Side-chain replacements in a nanobody against a pentapeptide repeat-containing protein

A loop tyrosine marked the binding site on the target, a pentapeptide repeat-containing protein, amid a mixture of acidic and hydrophobic side chains. The binder was a 117-residue nanobody, numbered here sequentially along its chain.

Target sequence: MEGNLNRKFDLHKKWVETIGKEGEMLKLDEVDLRSFDLSGILLEQAYLIECIFDHLRLENIDFHTSLLASSTFKNAYLDKCDFYKSDLRYTDFSNCVIKNSRFSKGDCWEAIFRNAYLLDCNLINVSFYLTDFSWARLENIDISVATFEETLLGGVTLKNIKGIEEAHIKSINIGTLEKPILLKSDEAKKWMLEKCEVSG

Starting nanobody: QVQLVESGGGLVQAGGSLRLSCAASGITLKRSVSAWYRQDPGKQRALVARIVTKRRIYYDDSVKGRFTISRDNAKNTVHLQMNSLKPEDTAVYYCNARPRYMKEQYWGQGTQVTVSS

Folding the sequences together gives this model.
Amino acid sequence: MEGNLNRKFDLHKKWVETIGKEGEMLKLDEVDLRSFDLSGILLEQAYLIECIFDHLRLENIDFHTSLLASSTFKNAYLDKCDFYKSDLRYTDFSNCVIKNSRFSKGDCWEAIFRNAYLLDCNLINVSFYLTDFSWARLENIDISVATFEETLLGGVTLKNIKGIEEAHIKSINIGTLEKPILLKSDEAKKWMLEKCEVSG
Amino acid sequence: QVQLVESGGGLVQAGGSLRLSCAASGITLKRSVSAWYRQDPGKQRALVARIVTKRRIYYDDSVKGRFTISRDNAKNTVHLQMNSLKPEDTAVYYCNARPRYMKEQYWGQGTQVTVSS
Repeated sequence: MEGNLNRKFDLHKKWVETIGKEGEMLKLDEVDLRSFDLSGILLEQAYLIECIFDHLRLENIDFHTSLLASSTFKNAYLDKCDFYKSDLRYTDFSNCVIKNSRFSKGDCWEAIFRNAYLLDCNLINVSFYLTDFSWARLENIDISVATFEETLLGGVTLKNIKGIEEAHIKSINIGTLEKPILLKSDEAKKWMLEKCEVSG
Repeated sequence: QVQLVESGGGLVQAGGSLRLSCAASGITLKRSVSAWYRQDPGKQRALVARIVTKRRIYYDDSVKGRFTISRDNAKNTVHLQMNSLKPEDTAVYYCNARPRYMKEQYWGQGTQVTVSS
């Protein structure tokens, strides 16, 4: 099993490096990766659906353009990770610490960031439909041109957020899924501006 | 044409169990978010349990530990195992499904659950 996975990683590396001419694209479905050291493993442009990365320490991992739908990263530590243009629908980043990471142009439809701490992250042009940031702490974050629709922000801490005026804020939910309190358009933007603490 | 058909409702004594089933056609439940809702007379439908994947499941606080939602992808069915039933669990229960790639959702016609004291 483990040796077979290492062979898949090697084939994927060749596939990426030859732009699809050699090797084989990594396709993992419902794979538990918690026992693996992913350092130096190429994970960009990969199929990684419903995989488990929980509790891992992920540093300098490139996931750009990967299909990560329904994968979990619960209680993980992420630093300098790249999710550019990644499919993050239904992912679970609950209780993560996420630093210096890029999510720009990602799709976070119904992704969970409950109780997560995001620091120095790029969220430019991300889709946040029903994304759950309940009790999350977002600090030094750029959300320019990101889309918010029924995005859960109950109990969120916002500090030094750039791009609120440039974001497409259709609605936010400052309640819960079960008992929503929806704020729309200008009211949502006003709430976010008032909630946001500016670093002095 | 999407169709959701519930079965397994009925009358049961308090403390008993029931298993609700929902058979789907026209959609693949593996690629859908499935749920059970309940409706009391004169009220809006309320979420009871919701399954996205076998590892991402939500339960209303009133049923945690007593109810279990599951999905059988081979049979294209979703189930609600209802244990330790109480009279306040009496309601019409509805199956709900939404393909993950769409905002449109589909409903069954409902099945009555009645729990006598």

All structures were computational predictions, and each effect was scored at the modelled interface rather than measured. Initially, the target's Tyr90 was contacted by all three binding loops: Val33 in CDR1, Val52 and Arg56 in CDR2, and Arg100 in CDR3. Each mutant was compared with the working design, the best so far, and its replacements were carried forward only if it scored higher.

The first mutant changed Tyr58 to Trp in CDR2, and Met102 to Arg and Lys103 to Leu in CDR3. It scored below the starting design and could not be placed reliably. Tyr58 had hydrogen-bonded to the target's Glu178, and Met102 had grazed Trp109. Lys103 had rested against the target's Trp109 and Tyr129 and paired with Glu149, a salt bridge that leucine cannot form.

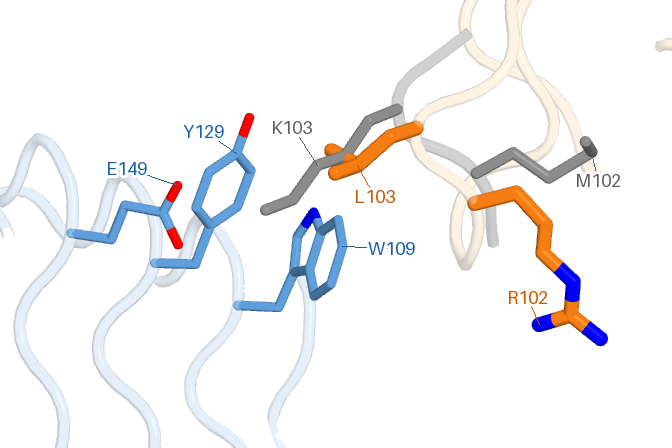
Lys103 to Leu and Met102 to Arg near target Trp109, Tyr129 and Glu149, with old side chains gray, new ones orange and target residues blue. Throughout, dashed lines are the polar contacts of just the one model drawn; a bond that most other predictions lack is treated as absent in the text.

Replacing Arg100 with Tyr and Lys103 with Arg, both in CDR3, had a positive predicted effect, and this mutant became the working design. Arg100 had engaged only the target's Tyr90. The tyrosine lay against Ala69, Ser70 and Tyr90 and hydrogen-bonded to Glu50 and Ser70, while its backbone bonded to Arg89. A ring with a polar tip appeared to suit this partly hydrophobic patch. Arg103 kept Trp109 but not Tyr129 or Glu149, and the binder's Lys54 lost its salt bridge to target Glu30.

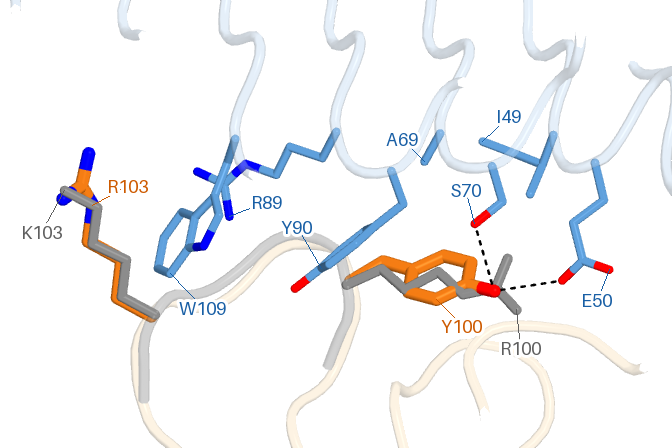
Arg100 to Tyr and Lys103 to Arg near target Glu50, Ser70, Tyr90 and Trp109, with the old binder laid onto the new pose.

A CDR2 mutant, Arg50 to Tyr with Arg56 to Asn, scored far below the working design and yielded no dependable pose. Arg50 had formed a salt bridge with the target's Glu110. Arg56 had lain against Tyr90 and Ile112 while hydrogen-bonding to the backbone of Tyr90 and Glu110. Neither new residue offered arginine's charge or reach.

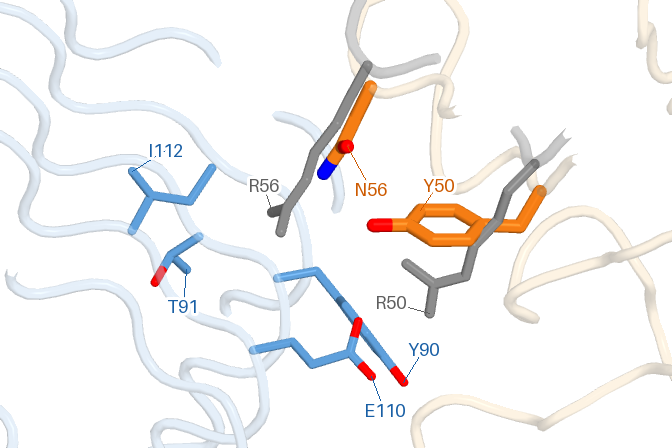
Arg56 to Asn and Arg50 to Tyr beside target Tyr90, Glu110 and Ile112.

With Arg55 to Lys and Arg56 to Lys in CDR2, the predicted effect was strongly negative, and the binder's position became uncertain. Arg55 had rested on the target's Ile52. Because both charges were preserved, charge alone was evidently insufficient. Arginine's flat guanidinium group may have bridged the target's backbone oxygens at position 56 in a way that lysine could not.

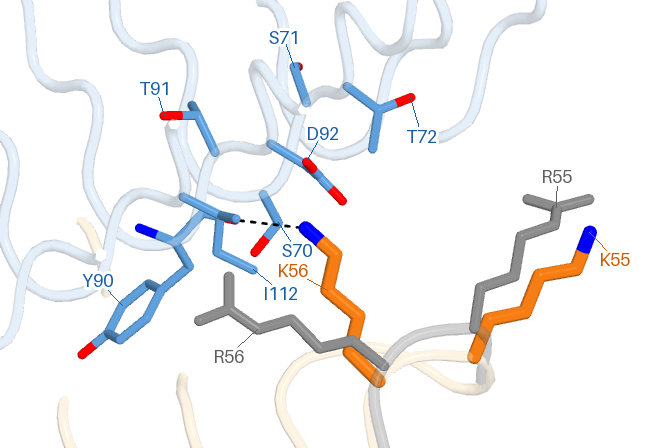
Arg56 to Lys and Arg55 to Lys near target Ser70, Tyr90 and Ile112.

In CDR1, Lys30 to Arg with Arg31 to Met was inferior by the score. Arg30 kept the salt bridges to the target's Asp29 and Glu30 and added Glu50, and the binder's Lys54 regained Glu30. Met31 still touched target Ile49 but lacked the former salt bridge to Asp29 and hydrogen bond to Tyr47. Losing a polar partner for Asp29 may have outweighed the gains.

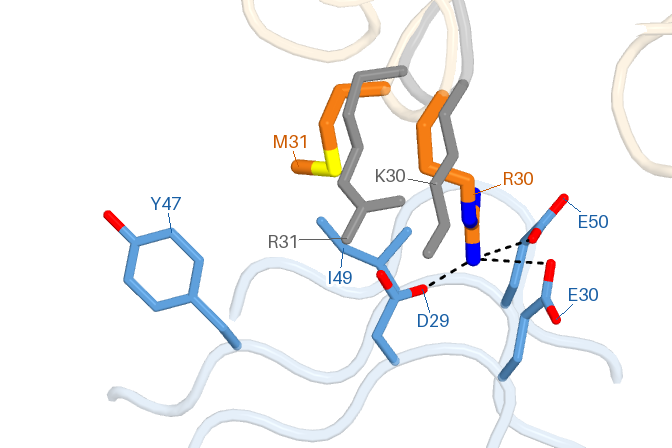
Lys30 to Arg and Arg31 to Met with target Asp29, Glu30, Tyr47, Ile49 and Glu50.

The combination of Arg50 to Ile, Arg56 to Thr and Tyr101 to Trp was predicted to bind much more weakly, with no trustworthy pose. Tyr101, in CDR3, had only brushed the target's Ile49, Leu67, Asp87 and Arg89. The likelier cause was that short, branched residues could not take over the arginines' bonds around target Glu110.

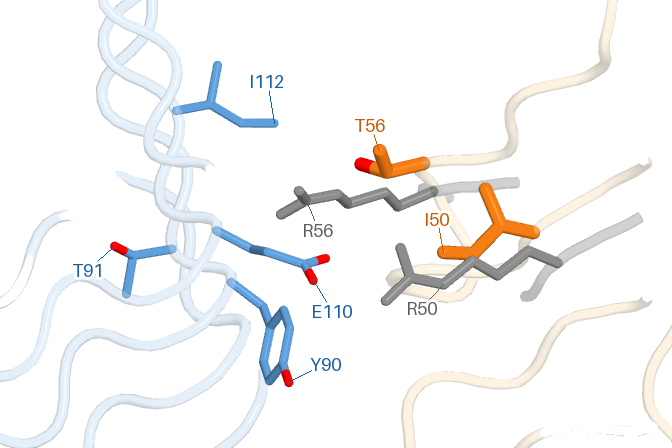
Arg56 to Thr and Arg50 to Ile beside target Tyr90, Glu110 and Ile112.

Changing Tyr58 to Thr and Tyr101 to Glu left the score essentially unchanged, and neither replacement was kept. Thr58 gave up a faint contact with the target's Glu178, while Glu101 settled against Tyr47. The binder's Arg103 exchanged Trp109 for a salt bridge to Asp87, and Arg31 left Ile49. Neither tyrosine seemed essential.

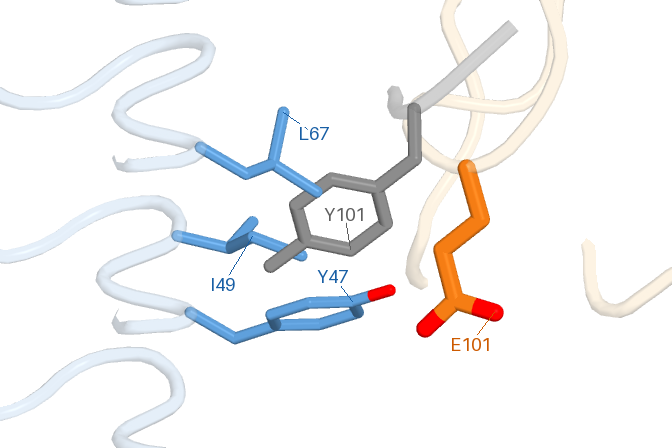
Tyr101 to Glu near target Tyr47, Ile49 and Leu67, with the old binder laid onto the new pose.

A mutant carrying Arg31 to Trp, Tyr101 to Glu and Arg103 to Tyr was far inferior by the score and had no settled placement. Glu101 had just been tolerated, which pointed toward the other replacements or their combination. Trp31 could not form a salt bridge with the target's Asp29, and Tyr103 removed a positive charge from the residue lying on Trp109.

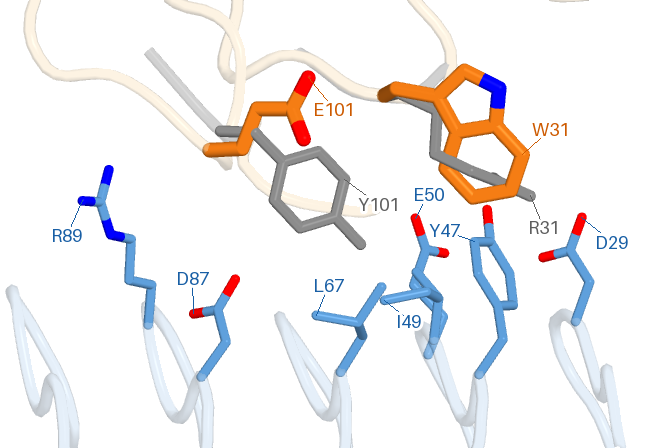
Arg31 to Trp and Tyr101 to Glu near target Asp29, Tyr47 and Arg89, with the mutant laid onto the earlier design's pose.

Arg50 to Lys together with Tyr100 to Ser had a large negative predicted effect, leaving the pose unresolved. Serine retained a hydroxyl but lacked the ring that covered the target's Ala69, Ser70 and Tyr90. Lysine could in principle still pair with target Glu110, though with different geometry. The two effects could not be separated.

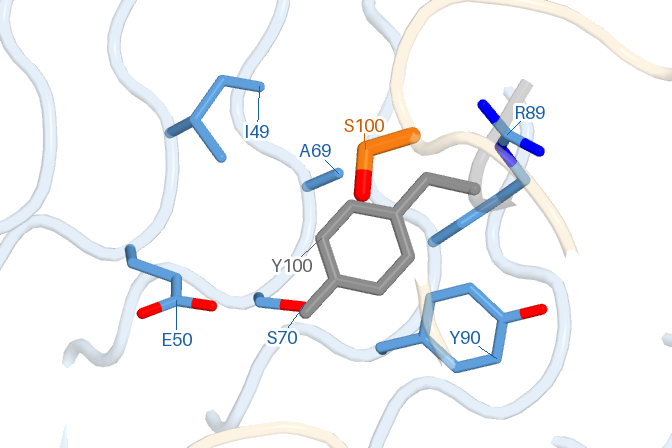
Tyr100 to Ser among target Glu50, Ala69, Ser70 and Tyr90.

The mutant with Arg55 to Gln and Arg56 to Ala scored far below the working design, and no reliable complex emerged. Glutamine removed the charge beside the target's Ile52. Alanine could neither cover target Ile112 nor supply side-chain hydrogen bonds to the backbone of Tyr90 and Glu110, probably the greater loss.

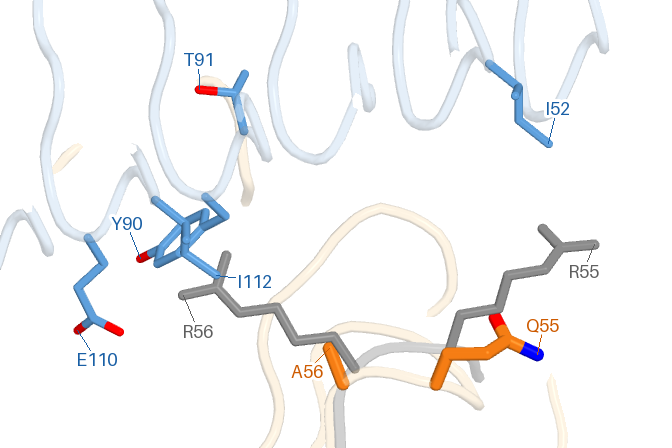
Arg56 to Ala and Arg55 to Gln near target Ile52, Tyr90, Glu110 and Ile112.

In CDR3, Arg98 to Lys with Arg103 to Leu was predicted to bind more weakly. Both arginines had lain against the target's Trp109, whose ring can interact favorably with a guanidinium group. Lys98 only skimmed Tyr90, Leu103 made no lasting contact, and the binder's Arg31 slipped off Ile49. Leaving Trp109 without a compensating contact plausibly explained the decline.

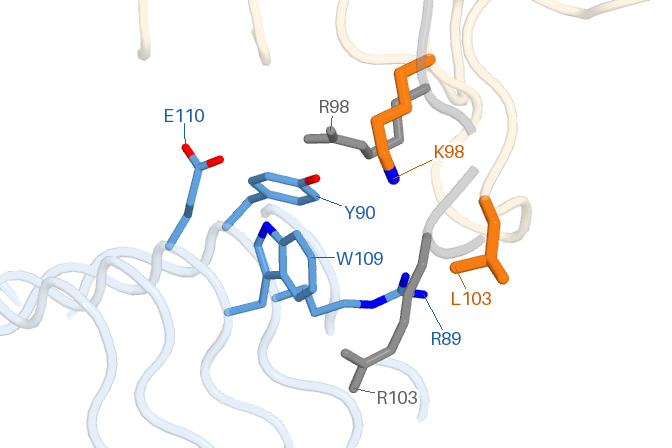
Arg98 to Lys and Arg103 to Leu near target Arg89, Tyr90, Trp109 and Glu110.

The CDR3 replacements Tyr100 to Phe, Tyr101 to Asp and Met102 to Glu gave a negative predicted effect. Phe100 kept the ring contacts and added the target's Ile49 and Glu50, but lost the hydrogen bonds to Glu50 and Ser70. Asp101 made only glancing contacts, the Glu102 backbone bonded to target Arg89, and Arg31 left Ile49. The missing hydroxyl, or the added negative charge near an acidic surface, may have been responsible.

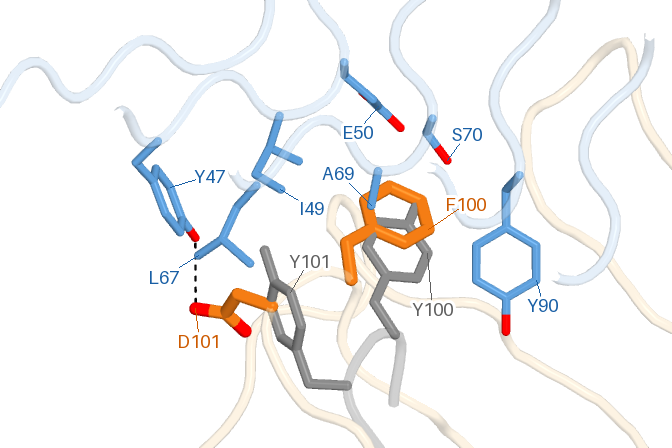
Tyr100 to Phe and Tyr101 to Asp near target Tyr47, Glu50, Ser70 and Tyr90.

Combining Arg31 to Tyr, Val52 to Gly and Arg103 to Ser produced a mutant that was far inferior by the score and could not be positioned with confidence. Glycine removed the CDR2 side chain resting on the target's Tyr90 and may have loosened the loop. The salt bridge to target Asp29 and the long side chain on Trp109 were removed as well.

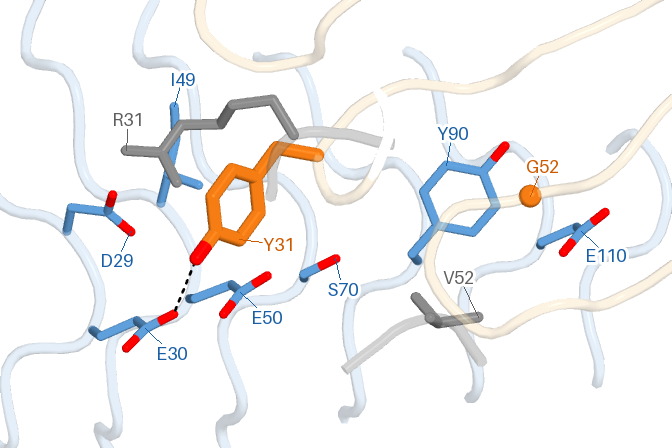
Arg31 to Tyr and Val52 to Gly near target Asp29, Ile49 and Tyr90.

For Arg31 to Val with Arg56 to Lys, predicted binding was much weaker and the pose was again indeterminate. Valine offered nothing polar to the target's Asp29. Lys56 had now accompanied a large drop alongside different partners, strengthening the inference that the target's backbone at Tyr90 and Glu110 favored arginine specifically.

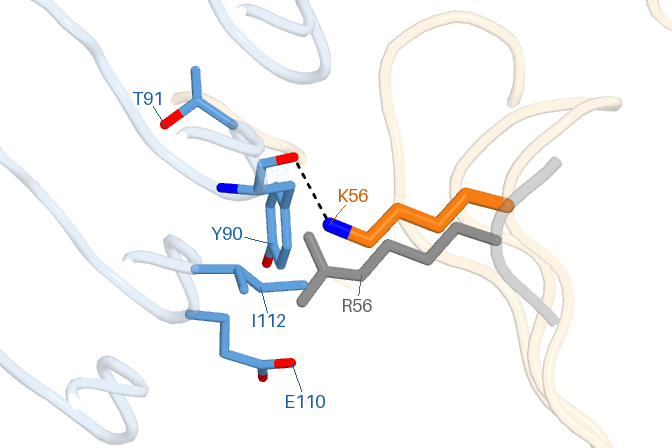
Arg56 to Lys beside target Tyr90, Thr91, Glu110 and Ile112.

Tyr100 to His with Tyr101 to Arg scored below the working design. The smaller histidine retained only the target's Tyr90, losing Glu50, Ala69, Ser70 and the backbone bond to Arg89. Arg101 paired with target Asp87 but lay against the like-charged Arg89. The binder's Arg103 gained a salt bridge to Glu149 while Arg31 left Ile49, so added ion pairs apparently did not offset the losses.

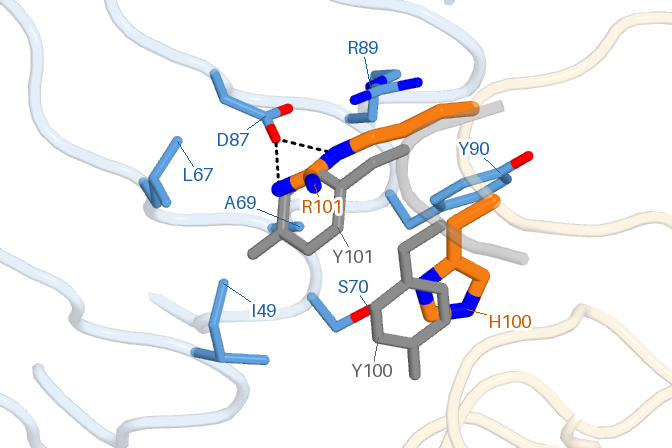
Tyr100 to His and Tyr101 to Arg near target Ser70, Asp87, Arg89 and Tyr90.

The mutant with Thr53 to Asn in CDR2 and Tyr101 to Leu was superior by the score and became the working design. Asn53 kept threonine's contact with the target's Glu50, and its longer polar side chain came with a new hydrogen bond to Ser70. Leu101 replaced loose contacts with a backbone bond to target Arg89. These bonds may have outweighed the loss of Arg56's packing against Tyr90.

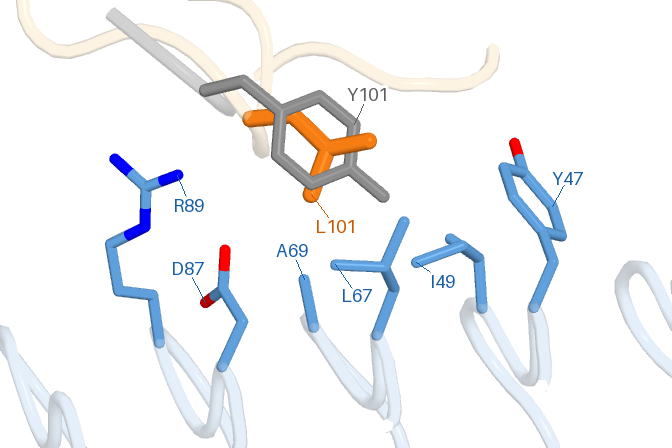
Tyr101 to Leu near target Tyr47, Ile49, Leu67 and Arg89.

Arg31 to His, Val52 to Ile and Arg55 to Asp together were predicted to bind more tightly, and all were kept. His31 lay against the target's Asp29 and hydrogen-bonded to it, replacing the salt bridge and the Ile49 contact. The binder's slightly larger Ile52 stayed on Tyr90. Asp55 left the target's Ile52 but removed a positive charge near target Lys74, possibly relieving repulsion. Elsewhere, the binder's Tyr100 gained packing on Glu50 as Asn53 lost it, Leu101 traded its Arg89 bond for contact with Tyr47, and Arg103 moved from Trp109 to Asp87. No single replacement could be credited.

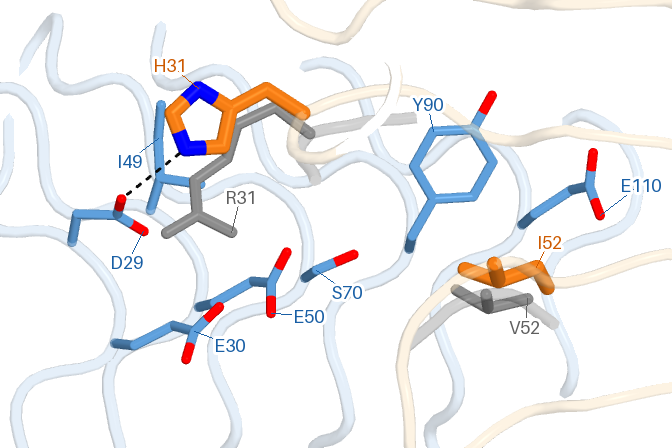
Arg31 to His and Val52 to Ile near target Asp29, Ile49 and Tyr90.

That mutant was the best overall and scored far above the start, although its predicted interface was only moderately confident. It carried His31, Ile52, Asn53, Asp55, Tyr100, Leu101 and Arg103.

Final nanobody: QVQLVESGGGLVQAGGSLRLSCAASGITLKHSVSAWYRQDPGKQRALVARIINKDRIYYDDSVKGRFTISRDNAKNTVHLQMNSLKPEDTAVYYCNARPYLMREQYWGQGTQVTVSS

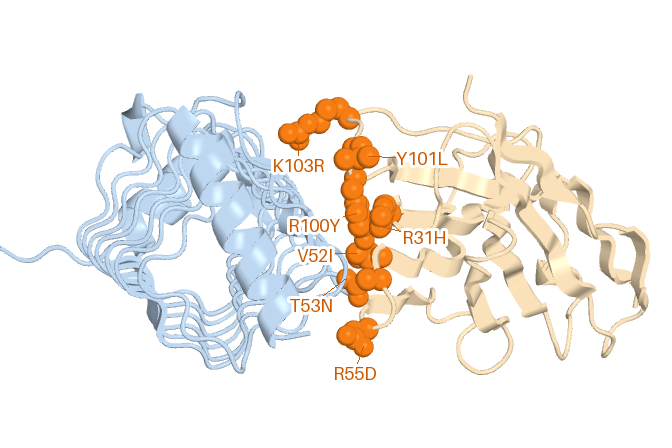
The final complex, with the target pale blue, the binder pale orange and side chains that differ from the start as orange spheres.

With the caution that replacements were always tested in groups, the predictions favored a binder that surrounded the target's Tyr90 with hydrophobic residues at 33 and 52 and a tyrosine at 100, whose hydroxyl could reach Ser70. Asparagine at 53 also suited Ser70. They favored arginine at 50 for target Glu110 and at 56 for the backbone of Tyr90 and Glu110; every mutant altering either fell sharply, even with lysine. The target's Asp29 and Glu30 were best met by Lys30 and a hydrogen-bonding histidine at 31, and its Asp87 and Asp107 by Arg103, despite the nearby Arg89. Positions 55, 58 and 101 were more permissive, with Asp55 and Leu101 in the best design. The predictions disfavored mutants with hydrophobic or bulky aromatic residues at 31, glycine at 52, phenylalanine or smaller residues at 100, or an uncharged side chain at 103.